# Side-chain replacements in a minibinder against an XRE-family regulator

A threonine in a short loop between helices marked the site examined here, on an XRE-family transcriptional regulator from the Bacteroidota/Chlorobiota group. An asparagine and a lysine shared the loop, and the surrounding helices presented mostly basic and polar side chains.

Target sequence, possibly a single domain of the protein: MTDKAFKYWHSMSDQALAAHIGNFVKHHRLEQNKTQNALSHEAGISRSTLSLLERGETVTLATLIQVLRVLNQLQVMDAFEVQQRLSPLVLAKAEQEKRKRARSTKTQDSEKSDW

Starting minibinder, 94 residues: SDPALERAFKRMLAEFVRKEDDLYEGEDRLERLAREAESEEERRALRRLGRKLQRFLARQEEERAGIKASPEGLRRLAALIRQQEEAYREVAAV

Modelled complex:
Amino acid sequence: MTDKAFKYWHSMSDQALAAHIGNFVKHHRLEQNKTQNALSHEAGISRSTLSLLERGETVTLATLIQVLRVLNQLQVMDAFEVQQRLSPLVLAKAEQEKRKRARSTKTQDSEKSDW
Amino acid sequence: SDPALERAFKRMLAEFVRKEDDLYEGEDRLERLAREAESEEERRALRRLGRKLQRFLARQEEERAGIKASPEGLRRLAALIRQQEEAYREVAAV
């Protein structure tokens, strides 16, 4: 790697990706000077379960969420937010209302020139 | 309180936590080796060392919990770290 923080996420195995999640957890735990015992106790899981998580081995989704909450790292959830889409019908109604309002406040010549 | 003392304590605590992690990894390794052991004598020896390490880690956590950011606290924490290093040398030799 020629000088990078460059990541090849798409070429990584599921286990390697899980290890990256585990490294993220371990990093923030150590930044907070928490032992595995302390973090696991606060998260309501066993120390061995936390050790599995930090190595990228199999744990439940609930375990990950519980740990992220204790570490104050739930901002990762922003990536899972689903964008709301307006239906074409709602957009069409909004456009209709705008045209009706524009006609009542401006000249008809202005609208004709817009086509 | 003394800001330099608190910074030194925080640094030493971080070292304690890192070394504790190394010993937990050693504990996990000892159990894997015991499960893979071909002789019952080897399995028992590995499990015995694992239990010794478990008891050591429990004592360390209990003693660590009572240590505060003070000159005496720094000395006590340094002693705990030296014990971690001794334990690690034994575990790593396996």
């Amino acid at each position: 790697m020629t000088d990078k923080a460059f990541k090849y996420w798409h070429s990584m195995s599921d286990q390697a990706l899980a290890a990256h999640i585990g490294n993220f957890v371990k990093h923030h735990r150590l930044e907070q000077n928490k032992t595995q015992n302390a973090l696991s106790h606060e998260a309501g899981i066993s120390r061995s379960t936390l050790s599995l998580l930090e190595r990228g081995e199999t744990v439940t989704l609930a375990t990950l969420i519980q740990v992220l909450r204790v570490l104050n790292q739930l901002q990762v959830m922003d990536a899972f937010e689903v964008q709301q889409r307006l239906s074409p019908l709602v957009l069409a109604k909004a456009e209709q209302e705008k045209r009706k309002r524009a006609r009542s406040t401006k000249t008809q010549d202005s609208e004709k020139s817009d086509w | 309180s003394d800001p330099a003392l608190e910074r030194a304590f925080k640094r030493m605590l971080a070292e304690f936590v890192r070394k504790e992690d190394d010993l937990y990894e050693g504990e996990d390794r000892l159990e894997r080796l015991a499960r893979e052991a071909e002789s019952e004598e080897e399995r028992r020896a590995l499990r015995r060392l694992g239990r010794k390490l478990q008891r050591f880690l429990a004592r360390q956590e209990e003693e660590r919990a009572g240590i505060k950011a003070s000159p005496e606290g720094l000395r006590r924490l340094a002693a705990l770290i030296r014990q971690q290093e001794e334990a690690y040398r034994e575990v790593a030799a396996v």

All structures and effects described below were predicted by a model, and none was checked by experiment. A script chose the replacements, and each variant was built on and compared with the baseline, the best design up to that point.

## The binder's first helix

Y24K, in the binder's first helix, lowered predicted affinity. An aromatic ring gave way to a flexible, positively charged chain. Neither the starting design nor the variant could be placed reliably on the target, so the loss could not be traced to a contact.

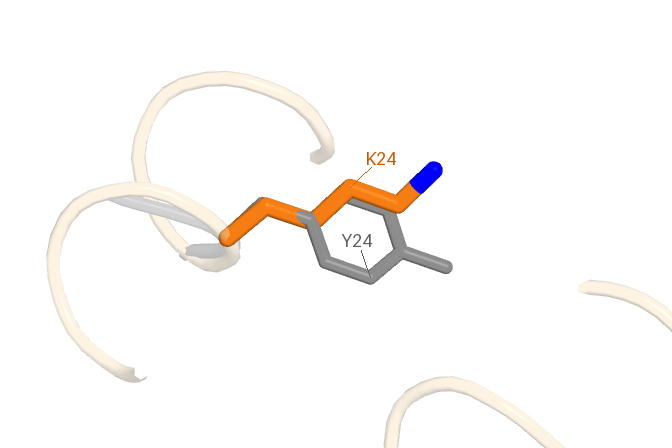
Y24K, with the old binder overlaid on the new pose and no target residue near enough to draw; close-ups show the old side chain in gray, the new one in orange and target residues in blue. Throughout, dashed lines are the polar contacts of just the one model drawn; the text follows the consensus of the predictions, so the two can differ.

L13V and E27P together were predicted to be deleterious. Both could have weakened the first helix, since β-branched valine favors helices less than leucine and proline lacks a backbone amide hydrogen. The binding mode remained uncertain, and this variant did not separate the two effects.

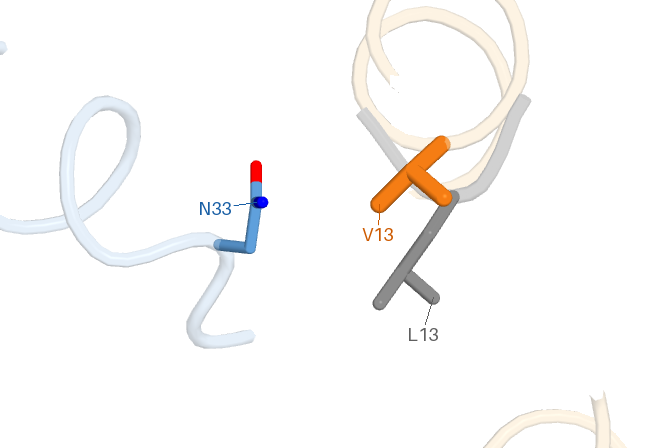
L13V, shown with target Asn33.

K10R left predicted affinity essentially unchanged and was not kept. The replacement preserved a long, positively charged side chain on the first helix, and the binder still had no well-defined position on the target.

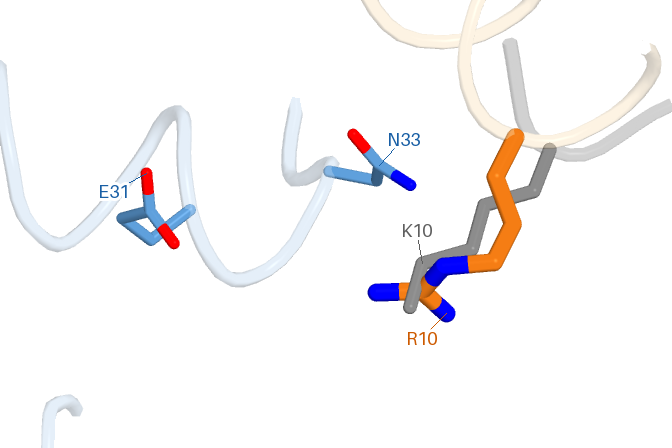
K10R, shown with target Glu31 and Asn33.

With V17F, predicted affinity fell. This first-helix position stayed hydrophobic but became much bulkier. Without a dependable model of either complex, it was unclear whether the ring crowded anything.

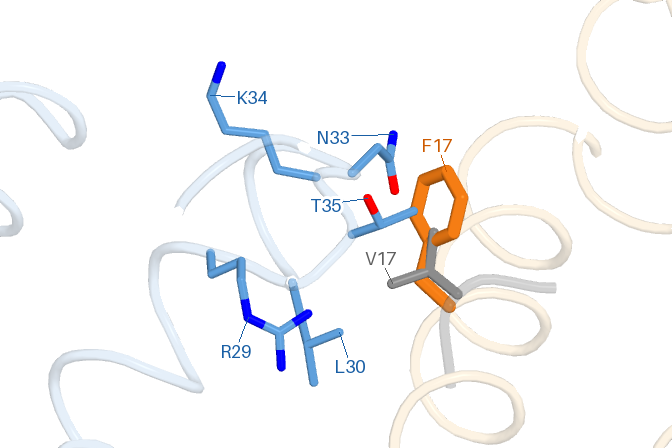
V17F, shown with target Arg29, Leu30, Asn33, Lys34 and Thr35.

The combination of E20H and E61L was predicted to be damaging. It removed one carboxylate from the first helix and another from the second. No trustworthy contacts were available to show which replacement mattered.

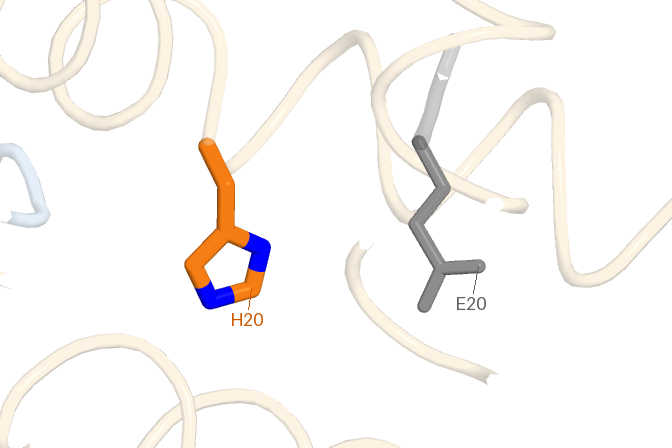
E20H, with the old binder overlaid on the new pose and no target residue within drawing range.

E27P on its own also reduced predicted affinity, so the proline was unfavorable even without L13V. Distortion of the first helix and loss of a negative charge were both plausible causes, which the uncertain placement could not distinguish.

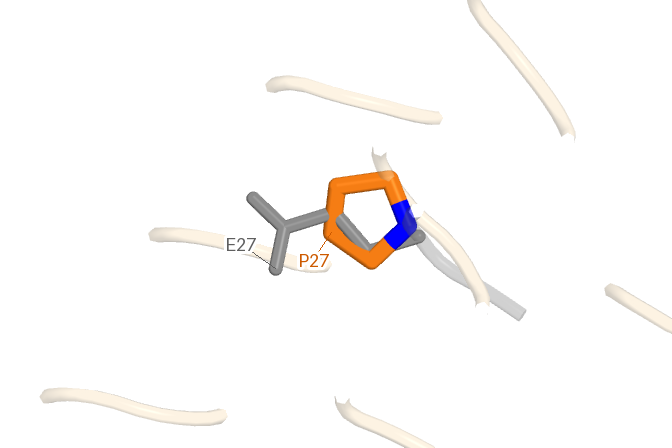
E27P, with the old binder superimposed on the new pose and no target residue close enough to show.

D21E was predicted to be deleterious. The charge was retained and the side chain grew by one methylene group, suggesting that length or geometry mattered at this first-helix position, although no reliable interface supported that inference.

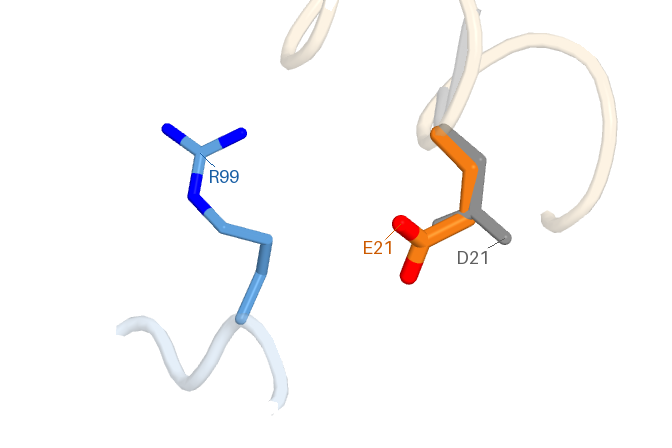
D21E, shown with target Arg99 and the old binder overlaid on the new pose.

When D21V was paired with E25Y, predicted affinity dropped. Two acidic residues a helical turn apart became uncharged and more hydrophobic. Losing negative charge might have suited a basic surface poorly, but the binder's orientation was again unresolved.

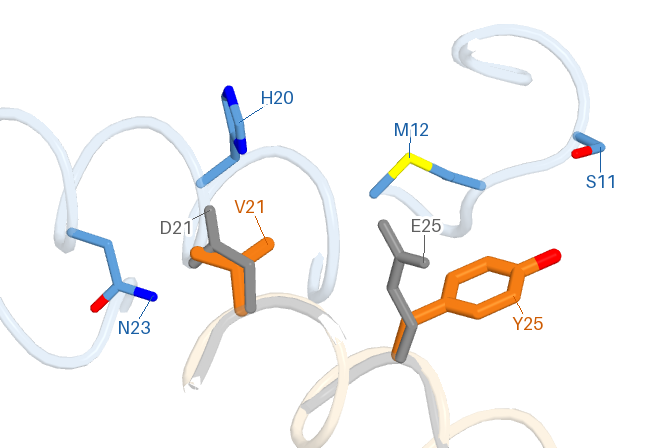
D21V and E25Y, shown with target Ser11, Met12, His20 and Asn23 and the old binder overlaid on the new pose.

V17H with D21F was predicted to be damaging. The pair put rings in place of two compact side chains on successive turns of the first helix. The modelled complex was too uncertain to explain the result.

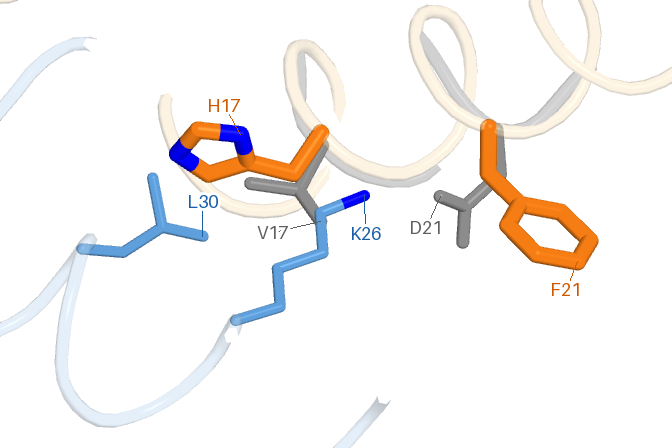
V17H and D21F, shown with target Lys26 and Leu30 and the old binder overlaid on the new pose.

L13A and Y24F were jointly predicted to be neutral. One shortened an aliphatic side chain, and the other removed a hydroxyl while keeping the aromatic ring. The contrast with Y24K hinted that the ring was the more useful part of binder Tyr24, though the two replacements could have offset each other and no clear binding mode emerged. The starting design remained the baseline.

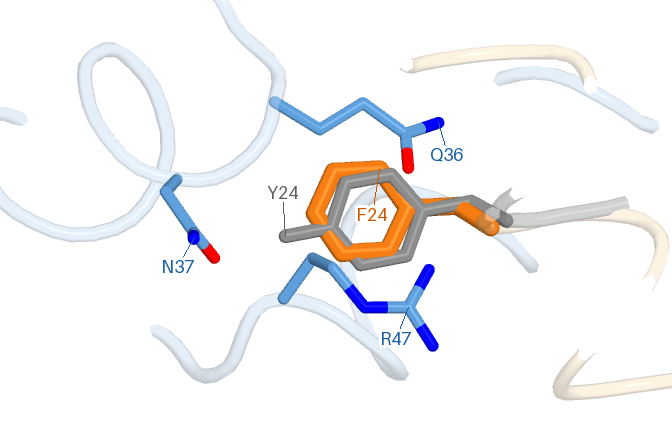
Y24F, shown with target Gln36, Asn37 and Arg47.

## The target loop and its surroundings

R64Y, in the binder's second helix, raised predicted affinity sharply. With arginine at this position the binder had no settled placement, whereas the variant docked confidently, with Tyr64 against target Thr35. A flat ring can cover the methyl group of a threonine, and removing a positive charge may also have eased the approach to a site rich in lysine and arginine. This variant became the baseline.

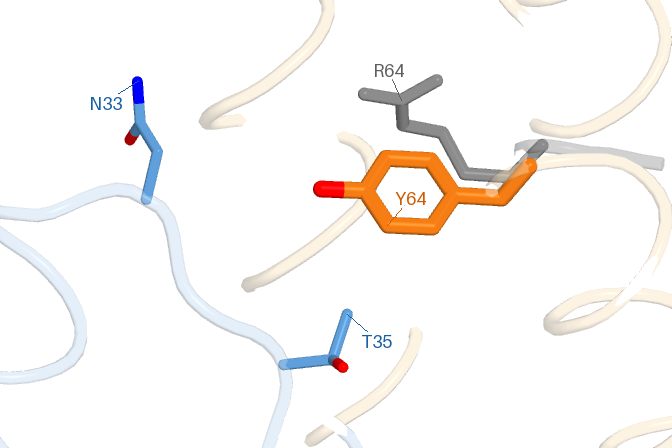
R64Y, shown with target Asn33 and Thr35.

F9Y was predicted to be tolerated, with no appreciable gain, and was not carried forward. Neither phenylalanine nor tyrosine at this first-helix position made lasting contact with the target, so the added hydroxyl apparently had no partner there.

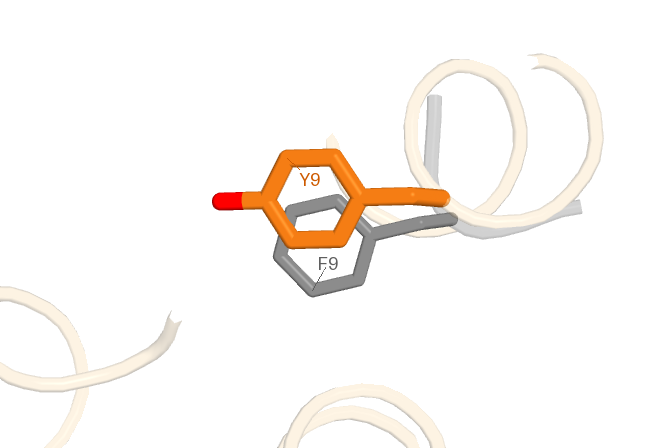
F9Y, with no target residue near enough to draw.

With E61Y, predicted affinity fell steeply. Binder Glu61, on the second helix, had formed a hydrogen bond to target Thr35 and lain against both Thr35 and Asn37. With tyrosine in its place, the complex was no longer modelled with confidence. A carboxylate is a good acceptor for a threonine hydroxyl, and the larger, stiffer phenol probably could not reproduce that geometry. The residue that had helped at position 64 thus failed only one turn away.

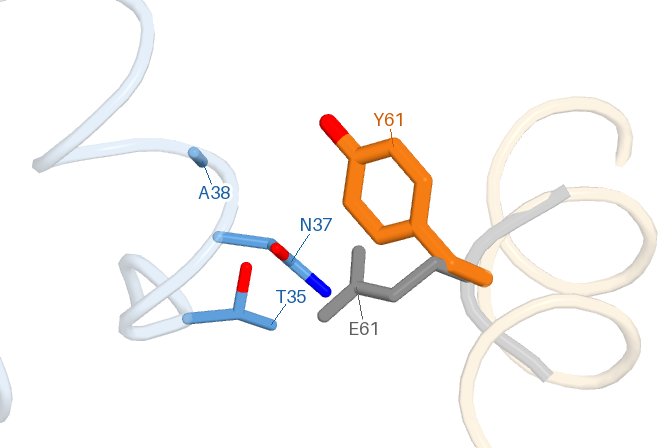
E61Y, shown with target Thr35, Asn37 and Ala38.

E20Y was predicted to be deleterious. Like the glutamate before it, the tyrosine reached from the first helix to rest on target Thr35, but the surrounding contacts shifted. Binder Asp21 gained packing against target Gln36 and a hydrogen bond to its backbone, and binder Tyr24 met target Asn37. Meanwhile, binder Asp28 lost its salt bridge to target Arg55, and binder Glu61 lost its packing against Thr35 and Asn37. Accommodating the ring seemed to cost more than the new contacts returned.

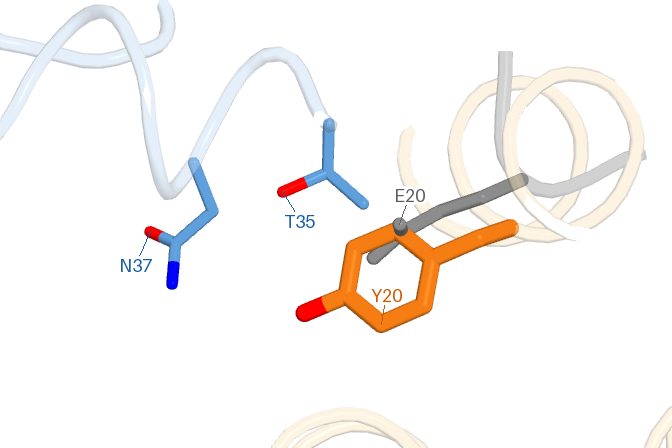
E20Y, shown with target Thr35 and Asn37.

E20M, at the same position, was predicted to be strongly advantageous and was adopted into the baseline alongside R64Y. Methionine contacted target Thr35 just as glutamate had, so the contacts alone did not explain the gain. A flexible, nonpolar chain may have covered the threonine without the cost of partly burying a charge or making room for a ring.

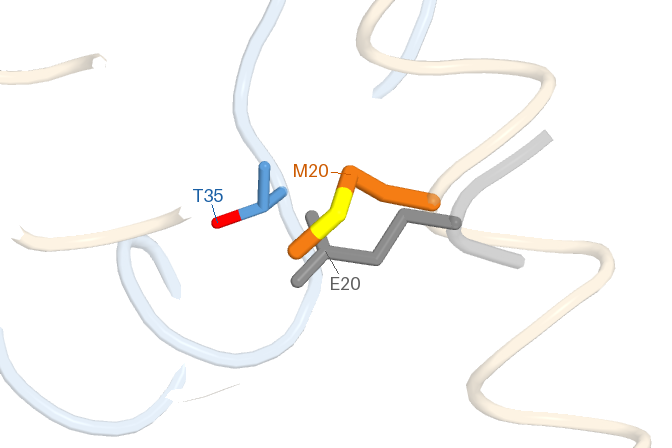
E20M, shown with target Thr35.

M20P caused a large fall in predicted affinity. The contact between binder Met20 and target Thr35 was gone, and the binder could no longer be positioned reliably. Proline offers little reach and interrupts helical hydrogen bonding, so it probably disturbed the first helix as well as removing the packing group.

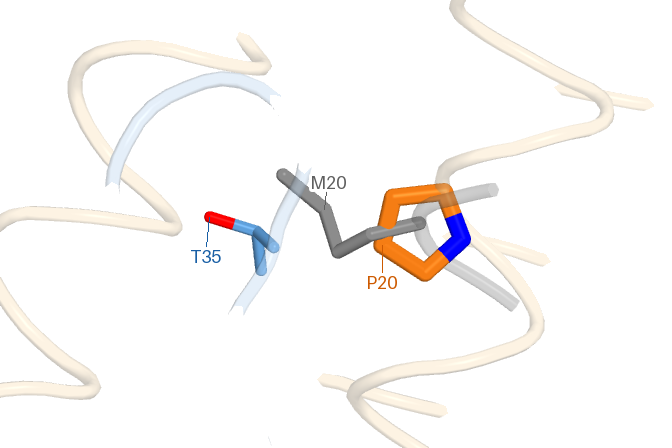
M20P, shown with target Thr35.

V17A was predicted to be severely damaging. Binder Val17 had fitted against Asn33, Lys34 and Thr35 of the target loop, whereas alanine only grazed Leu30, Lys34 and Thr35. Binder Ala14 gained a backbone hydrogen bond to target Asn33, and binder Phe16 came against Thr35. Farther along the helix, however, Asp28 lost both its hydrogen bond to target Ser51 and its salt bridge to target Arg55.

These changes suggested that the helix had shifted once the valine no longer filled its space. Together with the earlier result for phenylalanine, obtained on a design of uncertain placement, they pointed to a preference for a medium-sized hydrophobic residue at position 17.

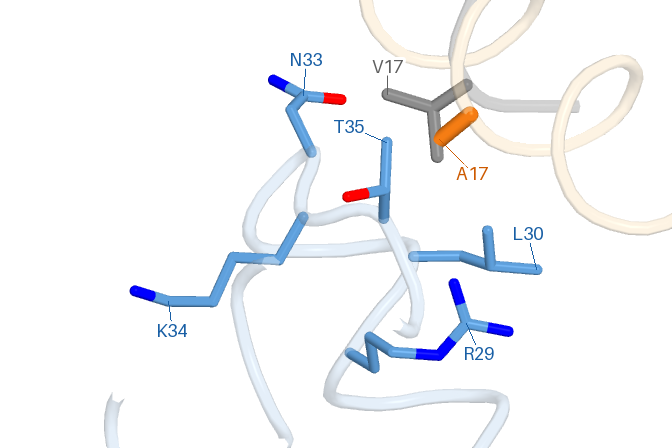
V17A, shown with target Arg29, Leu30, Asn33, Lys34 and Thr35.

## The rim of the interface and beyond

With E25D and L57N together, predicted affinity rose, and both replacements entered the baseline. Binder Glu25, on the first helix, had formed a salt bridge with target Lys26, while the shorter aspartate held no consistent contact. Position 57, on the second helix, had no persistent target partner as either leucine or asparagine. Elsewhere, binder Tyr24 gained packing against target Gln36.

Exposed salt bridges often contribute little because water competes for both charges, and a small adjustment in packing may have outweighed the loss of this one. Neither replacement was tested alone, so the gain could not be assigned to either.

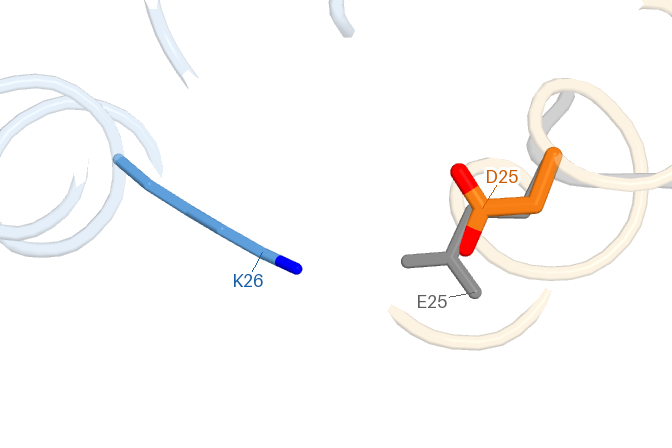
E25D, shown with target Lys26.

F9Y combined with L77M was predicted to be neutral, and the baseline was retained. Position 9 on the first helix and position 77 on the third made no sustained target contact before or after replacement. Binder Tyr64 picked up packing against target Thr35 relative to this baseline, without an evident benefit.

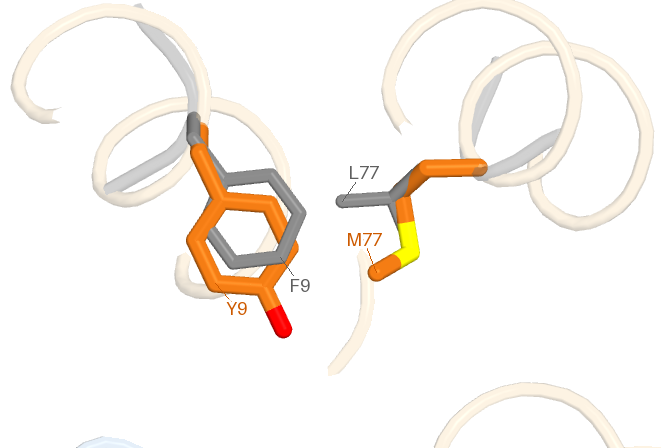
F9Y and L77M, with no target residue within drawing range.

## The interface as a whole

The best design overall carried E20M, E25D, L57N and R64Y. Its predicted affinity was far above that of the starting design, and its interface was modelled with confidence.

Final sequence: SDPALERAFKRMLAEFVRKMDDLYDGEDRLERLAREAESEEERRALRRLGRKLQRFNARQEEEYAGIKASPEGLRRLAALIRQQEEAYREVAAV

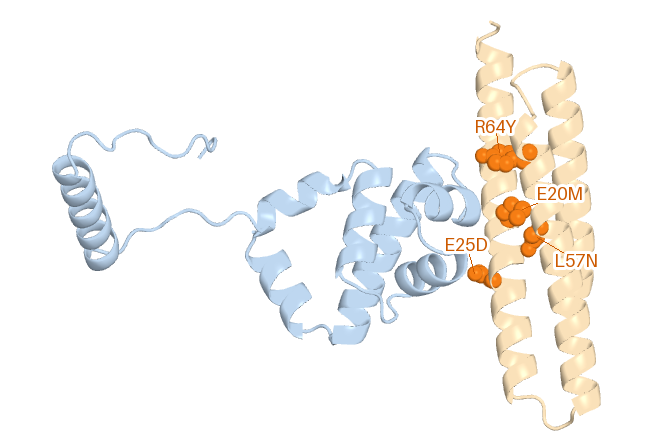
The final complex, with the target in pale blue, the binder in pale orange and the side chains changed by E20M, E25D, L57N and R64Y as orange spheres.

The predictions favored a binder that enclosed the target loop around Thr35 with two helices. The first helix supplied nonpolar side chains: Leu13 against target Asn33, Val17 across Asn33, Lys34 and Thr35, and Met20 on Thr35. Of the residues tried, compact valine suited position 17 best and flexible methionine suited position 20, while Leu13 could be shortened without evident cost in one early double variant. The second helix supplied hydrogen-bonding groups. The Glu61 carboxylate bonded to target Thr35, and aromatic Tyr64, first seen against that threonine, bonded to the backbone of target Asn33 in the final design.

Beyond the loop, the favored arrangement matched the target's basic helices with acidic binder residues. Asp21 paired with target Lys26 and Arg29, Glu27 with Arg47, and Asp28 with Arg47 and Arg55, while also forming a hydrogen bond to target Ser51. Among these acids, binder Tyr24 laid its ring against target Gln36, Asn37 and Arg47. Every variant that replaced Asp21 or Glu27 lost predicted affinity, although all were made before the binding mode was clear, whereas the salt bridge from binder position 25 appeared dispensable.

The predictions disfavored proline in the first helix, either shrinking or enlarging Val17, tyrosine at positions 20 and 61, and positively charged side chains at positions 24 and 64. They favored closely sized nonpolar residues over the target loop, glutamate at 61, aromatic rings at 24 and 64, and carboxylates at 21, 27 and 28 facing the target's basic side chains.